A nanobody against the FeoC like transcriptional regulator from Kushneria

Target sequence: MQSLDSLELAILTRLLNTGRHQRVYVKAIEFGVPDVEFTRAIRYLYKRGLIDAIWQEKATCRPLCRLFRRPCFDCCCGRITEHGLNVVMAG

Starting nanobody, numbered sequentially along its chain: QWQLVESGGGLVQAGGSLRLSCTASGFTFSDYFFGWYRQTAGNEREWVAFITISGYTYYADSVEGRFTISRDNAKNTVYLQMNSLKPEDTAVYYCAAMYVDPRSGEVKRYWGQGTPVTVSS

Predicted structure:
């Protein structure tokens, strides 16, 4: 079981305190992080099946590495999944 | 400083009901998530039910529809109403307080001493 970093946990627990029935709007600014870090964390949580989320990618994200220009976003609508709930609750 | 004290456990026949209580002191109660975990011999603790700061509740699949968690912020107390009990519910039940740091998302858990529940067939 891979441990989550601090931003990933912050996003999960933010979603936990809003219920599981509807996606809620969350922004990178709520966590005090750059869009690149928010995007990385949301994509990772989504890929692991810990959240169910939708987002709209911006063309204007400028990562530090010019060779790997990846789309990013500053917000998403998301909710915690059953798997995400179990990961947070198991500790 | 802080304490979590469980009560209400005991022996009950299958199909019966019990109500567990957990009284917290030394916390700012309204700032915490609270939950119940249970543990059988030779196994890890498993979560059973959780209630958030905003009052949303979550249940493990094995107890959904039978157990109800609630909180009373005025009494610093969390309850677990357990109905339609089965022998498989036999375990030591632990109250947990969960603090989530709003900036870092760090999660800290604090445990009570546990209260045993035995469900006889």
């Amino acid at each position: 079981m891979q441990s989550l970093d601090s931003l990933e946990l912050a996003i999960l627990t933010r979603l936990l305190n809003t219920g599981r029935h509807q996606r809620v709007y969350v922004k990178a600014i709520e966590f005090g992080v750059p869009d690149v870090e928010f995007t990385r964390a949301i994509r990772y949580l989504y890929k692991r099946g810990l959240i169910d989320a939708i987002w709209q990618e911006k063309a204007t994200c400028r990562p530090l590495c010019r060779l790997f220009r990846r789309p990013c976003f500053d917000c998403c609508c998301g909710r915690i999944t059953e798997h995400g709930l179990n990961v947070v609750m198991a500790g | 400083q802080w304490q979590l004290v469980e009560s209400g456990g005991g022996l009950v026949q299958a199909g019966g009901s019990l109500r567990l209580s957990c009284t917290a002191s030394g916390f700012t109660f309204s700032d915490y998530f609270f939950g119940w975990y249970r543990q059988t011999a030779g196994n890890e603790r498993e979560w059973v039910a959780f209630i958030t700061i905003s009052g949303y509740t979550y249940y493990a699949d094995s107890v959904e529809g039978r157990f109800t968690i609630s909180r009373d912020n005025a009494k610093n107390t969390v309850y677990l109403q357990m109905n339609s009990l089965k022998p498989e519910d036999t375990a030591v039940y632990y109250c947990a307080a969960m603090y989530v740091d709003p900036r870092s998302g760090e999660v800290k858990r604090y445990w009570g001493q546990g209260t045993p529940v035995t469900v006889s067939s």

Every statement about binding here rests on a computed assessment of a modelled structure, and nothing has been measured.

Mutant 1. V107T changes a valine in the binder's CDR3 loop that only grazes the target's Thr13. With the starting design as the running best, the swap keeps predicted affinity at about baseline. Threonine grazes the same residue, so its hydroxyl probably finds little to do, and the starting design stays.

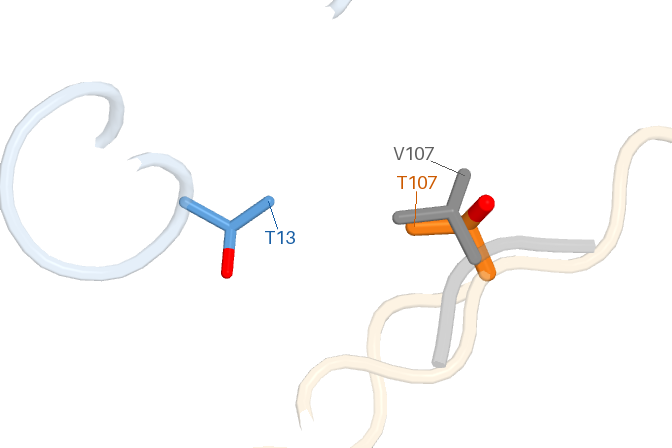
V107T beside the target's Thr13, with the old side chain in gray, the new one in orange and the target residue in blue. These views use one predicted model apiece and draw its polar contacts as dashes; only those that persist from model to model count as bonds in the text.

Mutant 2. I53L replaces a CDR2 isoleucine in faint contact with the target's Asn17. For the binder carrying it, the modelled association is on par with the running best. Leu53 makes a backbone hydrogen bond to Asn17, but exchanging one aliphatic side chain for another apparently matters little beside this polar residue. Isoleucine stays.

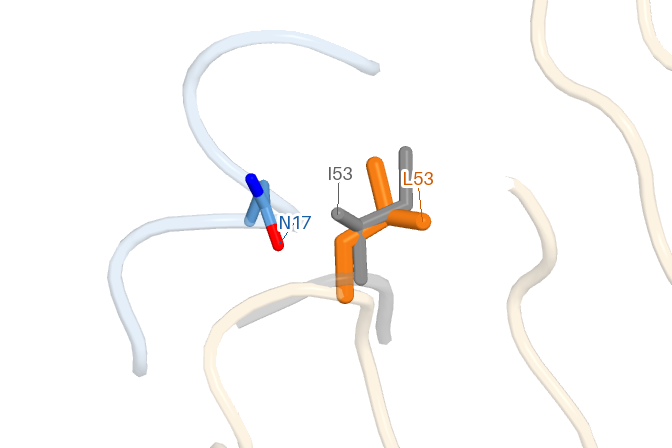
I53L next to the target's Asn17.

Mutant 3. I53S alters the same isoleucine, at the edge of the target's Asn17. As far as predicted binding goes, the swap is beneficial, and this mutant becomes the running best. Ser53 hydrogen-bonds to Asn17. A small hydroxyl suits an amide partner, and the gain plausibly comes from engaging a residue that isoleucine hardly reaches.

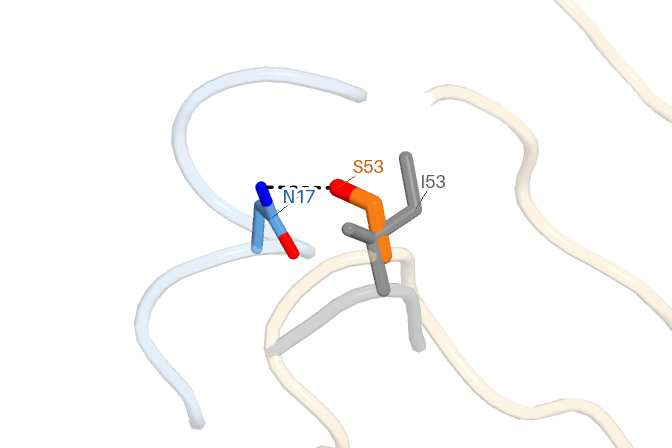
I53S next to the target's Asn17.

Mutant 4. Y58T replaces a CDR2 tyrosine that lies against the target's Leu16, Arg20 and Leu85 and hydrogen-bonds to the Leu16 backbone. If the binder acquires it, the complex is predicted to be far less stable, and the swap is dropped. The mutant cannot be placed reliably on the target, so there are no new contacts to read. One possibility is that a short side chain, branched close to the backbone, fits this site poorly.

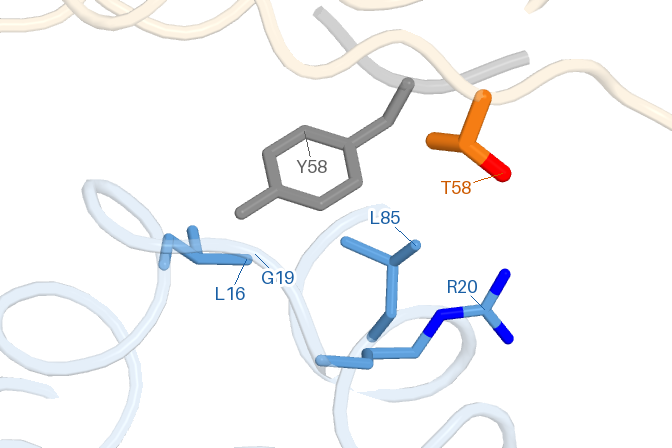
Y58T with the target's Leu16, Gly19, Arg20 and Leu85.

Mutant 5. M98E changes a CDR3 methionine resting on the target's Val88. Against the running best, it sharply lowers predicted affinity, so methionine stays. No dependable bound arrangement emerges for this mutant. A likely cause is that glutamate brings a charge, which is costly to take out of water, to a hydrophobic contact.

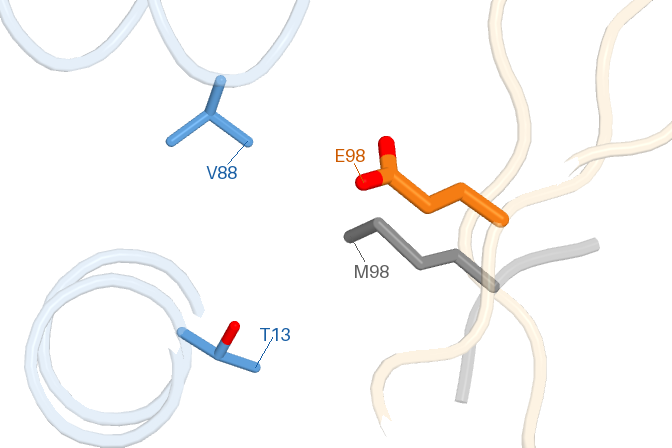
M98E with the target's Thr13 and Val88.

Mutant 6. P102L replaces a CDR3 proline that skims the target's Glu30 and Phe31. With leucine there, the computed association is favored over the running best, and the swap is carried forward. Leu102 nestles against the target's Ala10, Arg14 and Phe31, while the binder's Arg103 gains a hydrogen bond to the backbone of target Ile29. Leucine probably covers nonpolar surface that proline cannot reach, and removing the proline ring may also let the loop adjust.

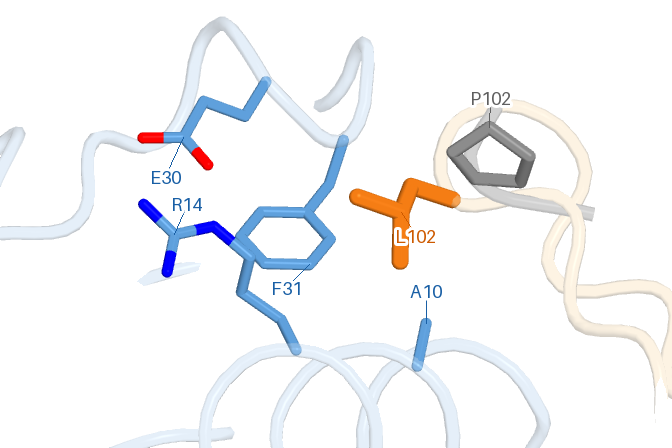
P102L among the target's Ala10, Arg14, Glu30 and Phe31.

Mutant 7. S54Y changes a CDR2 serine that hydrogen-bonds to the target's Asn17 through its backbone and its side chain. For binding, the swap is predicted to be detrimental, and serine is retained. Tyr54 keeps the backbone bond and leans on Asn17, but the side-chain bond is gone. Its hydroxyl presumably sits too far out to do the job of serine's.

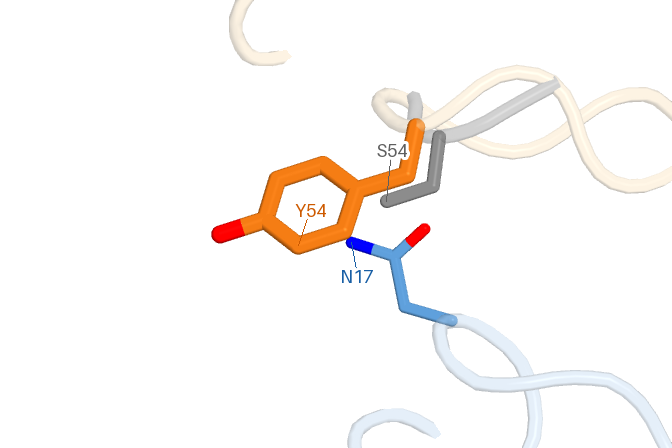
S54Y beside the target's Asn17.

Mutant 8. F33N replaces a CDR1 phenylalanine pressed against the target's Thr13, Leu16 and Asn17. Once the binder takes this swap, the complex is expected to be much less stable, so phenylalanine stays. Asn33 only brushes Thr13 and Asn17 and no longer reaches Leu16. The smaller, polar amide seems unable to cover this face of the helix as the broad ring does.

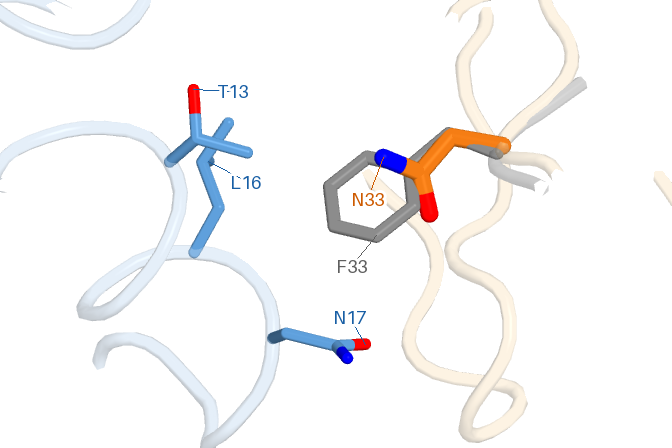
F33N facing the target's Thr13, Leu16 and Asn17.

Mutant 9. T52S changes a CDR2 threonine that sits against the target's Leu16 and Asn17 and hydrogen-bonds to the latter. Relative to the running best, it greatly lowers modelled affinity and is set aside. Ser52 keeps the Asn17 interactions, and the binder's Ser53 even adds a backbone bond to that residue, but the contact with Leu16 disappears. Serine lacks only threonine's methyl group, which suggests that this small piece of nonpolar packing matters a great deal.

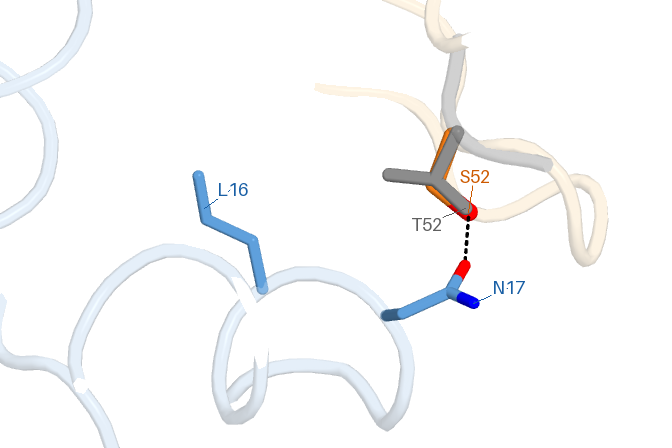
T52S with the target's Leu16 and Asn17.

Mutant 10. G105H replaces a CDR3 glycine that scarcely meets the target's Ser6. In terms of predicted binding, the swap is beneficial, and it joins the running best. His105 lies against the target's Ser6 and Leu7 and hydrogen-bonds to the backbone of target Phe31. The imidazole ring offers a flat surface along with polar nitrogens, which likely lets it bridge these separate stretches of the target.

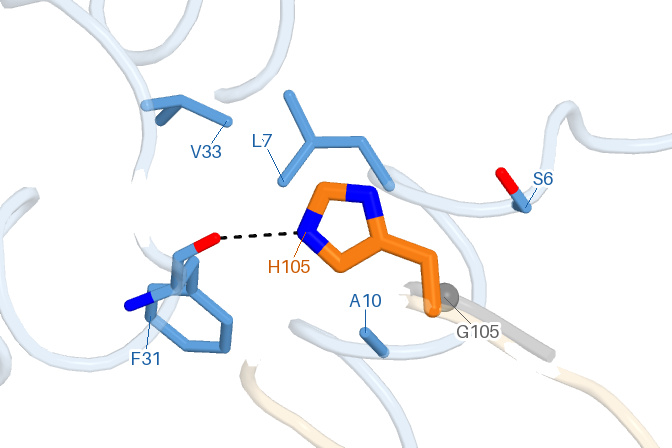
G105H among the target's Ser6, Leu7, Ala10, Phe31 and Val33.

Mutant 11. S54H returns to the CDR2 serine whose backbone and hydroxyl bond to the target's Asn17. For this mutant, the predicted association is level with the running best, which stays unchanged. His54 keeps the backbone bond, rests on Asn17 and hydrogen-bonds to that residue's backbone. This replacement polar contact, which tyrosine does not make, may offset the loss of the hydroxyl.

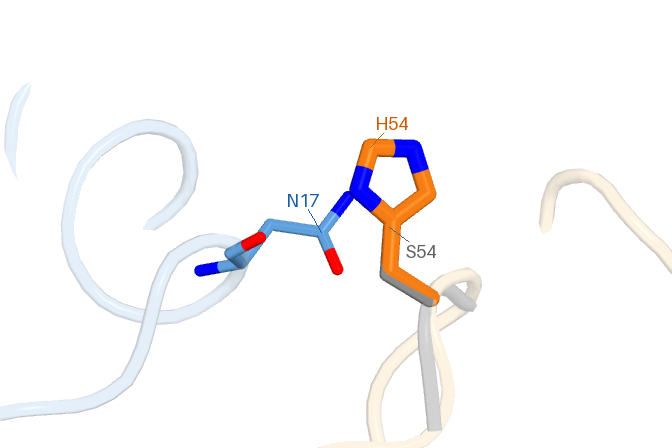
S54H beside the target's Asn17.

Mutant 12. R103F replaces the CDR3 arginine that hydrogen-bonds to the backbone of the target's Ile29. As far as computed binding goes, the swap is neutral, and it is not kept. Phe103 loses the bond and only skirts the target from Ile29 through Gly32. The arginine's bond therefore seems to contribute little, hinting that the gain from P102L owes more to the leucine itself.

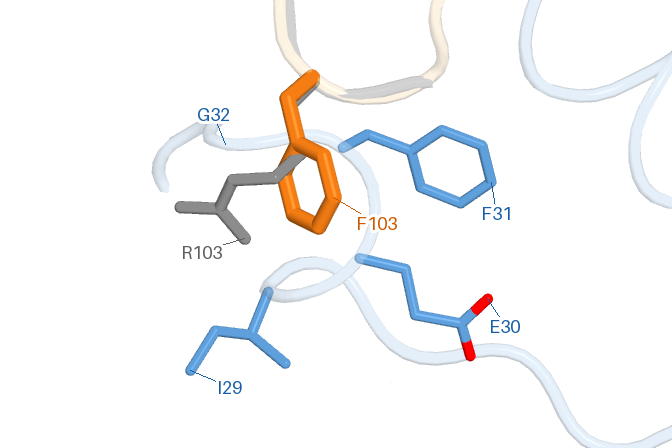
R103F near the target's Ile29, Glu30, Phe31 and Gly32.

Mutant 13. Y58N changes the CDR2 tyrosine that contacts the target's Leu16, Arg20 and Leu85 and bonds to the Leu16 backbone. Assuming the binder acquires it, the modelled complex is about as stable as before, and tyrosine stays. Asn58 touches only Leu85, but its neighbors adjust. The binder's Phe50 now reaches Leu85 too, and its Thr52 and Ser53 gain backbone-mediated hydrogen bonds with target Asn17. Meanwhile, binder Tyr56 loses contact with target Asn17 and Thr18, and binder Val100 with target Leu9. This rearrangement may compensate for the missing ring, though the contacts do not establish why asparagine is tolerated when threonine is not.

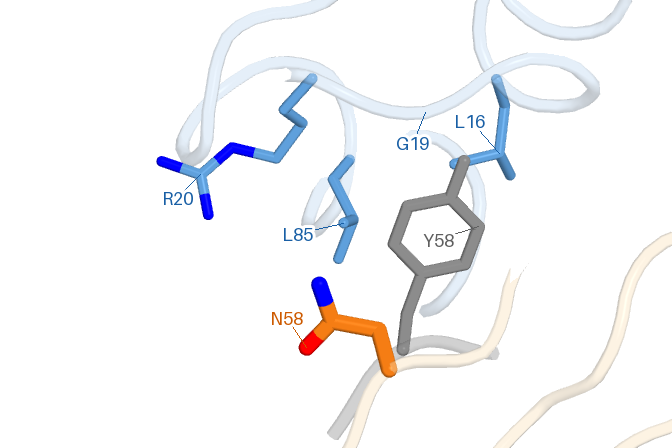
Y58N with the target's Leu16, Gly19, Arg20 and Leu85.

Mutant 14. S53W replaces the CDR2 serine introduced earlier, which hydrogen-bonds to the target's Asn17. Taking the running best as the baseline, predicted affinity holds roughly steady, and serine remains. Trp53 lies against Asn17 without bonding to it. The binder's Tyr58 gains a bond to the backbone of target Thr18, and its Met98 reaches target Thr13, while binder Phe33 loses contact with Thr13 and Asn17, and binder Val100 with target Leu9. These changes appear to cancel, so packing can perhaps stand in for the hydrogen bond here.

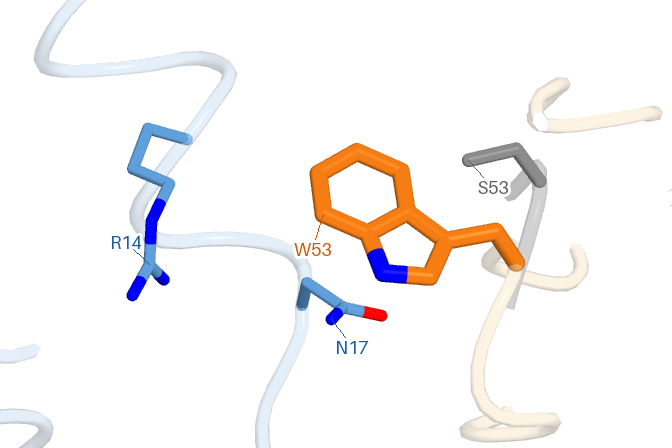
S53W near the target's Arg14 and Asn17.

Mutant 15. S54N alters the neighboring serine, with its backbone and side-chain bonds to the target's Asn17. For the binder carrying it, the computed association is comparable to the running best, so serine stays. Asn54 preserves those kinds of bond, adds one to the Asn17 backbone and packs against that residue. As with histidine, a side chain that still hydrogen-bonds seems sufficient, and the extra contacts bring no evident benefit.

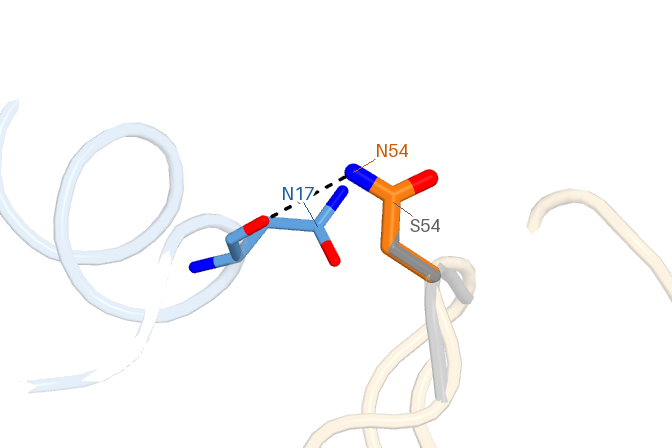
S54N beside the target's Asn17.

Mutant 16. F50L changes a CDR2 phenylalanine that rests on the target's Met89. Where binding is concerned, the swap is predicted to be beneficial, and this mutant becomes the running best. Leu50 keeps the Met89 contact and also reaches the target's Leu16. Although smaller, the branched side chain probably fits between these hydrophobic residues better than a rigid, flat ring.

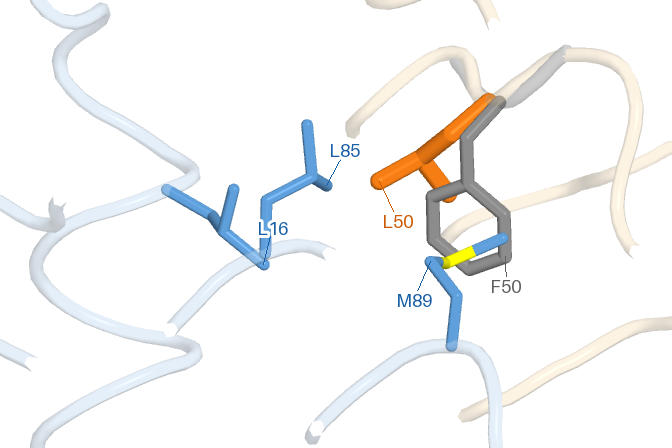
F50L among the target's Leu16, Leu85 and Met89.

Mutant 17. V107T comes up again, now in a binder whose CDR3 valine sits against the target's Leu9. With this swap in place, the complex is expected to be about as stable as before, and valine is retained. Thr107 makes the same contact, presumably because threonine and valine have nearly the same shape.

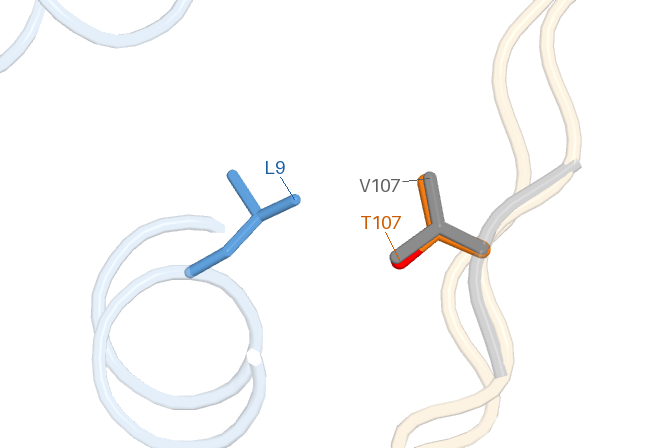
V107T beside the target's Leu9.

Mutant 18. G55D replaces a CDR2 glycine that has no lasting contact with the target. Compared with the running best, it leaves predicted affinity near baseline and is not carried forward. Asp55 finds no consistent partner either, so its charge probably faces the solvent.

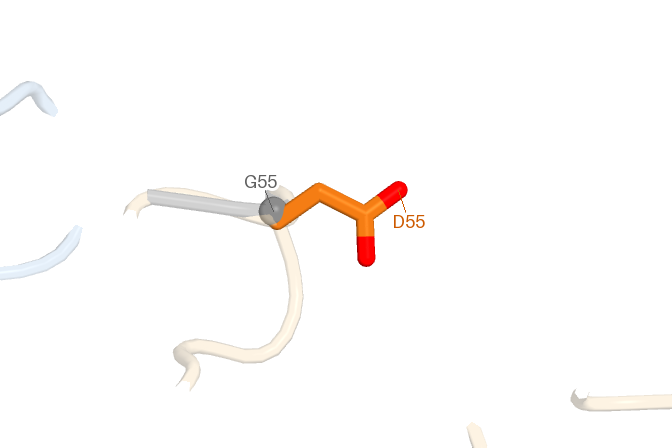
G55D, with no target residue close enough to be drawn.

The overall best design carries F50L+I53S+P102L+G105H. It is predicted to bind far better than the starting nanobody, and its interface is modelled with confidence.

Final sequence: QWQLVESGGGLVQAGGSLRLSCTASGFTFSDYFFGWYRQTAGNEREWVALITSSGYTYYADSVEGRFTISRDNAKNTVYLQMNSLKPEDTAVYYCAAMYVDLRSHEVKRYWGQGTPVTVSS

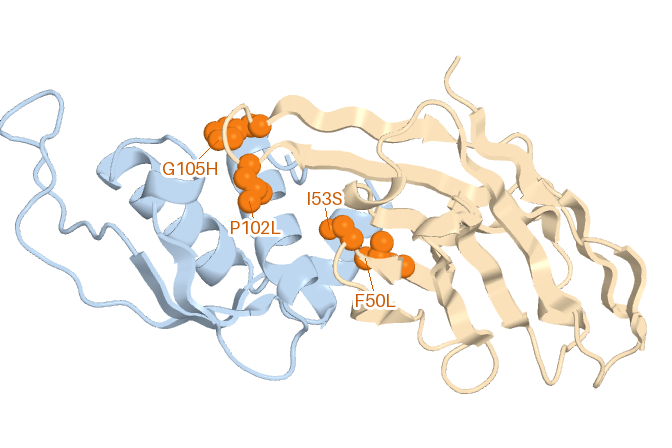
The whole final complex, with the target in pale blue, the binder in pale orange and the side chains that differ from the start as orange spheres.

The predictions favor a binder that surrounds the target's Leu16 and Asn17 with close packing and hydrogen bonds. On the binder, that means a broad hydrophobic ring at 33, threonine's methyl and hydroxyl at 52, and leucine at 50, spanning the target's Leu16 and Met89. Serine suits binder positions 53 and 54, although tryptophan does about as well at 53, as do the hydrogen-bonding histidine and asparagine at 54. The binder's Tyr58 links this patch to the target's Leu85, with asparagine a tolerated alternative. Binder Tyr56 covers target Asn17 through Gly19, and the framework's Tyr37 and Trp47 meet the target helix bearing Met89, but no swap tests these positions.

In CDR3, the predictions favor side chains that reach the target's first helix and Phe31: a hydrophobic leucine at 102, and at 105 a histidine that can both pack and hydrogen-bond. Binder positions 55, 103 and 107 are indifferent to the swaps tried. The changes to avoid most, by these predictions, are a small polar residue in place of Phe33, loss of the methyl at 52, threonine at 58 and a negative charge in place of Met98, followed by tyrosine at 54.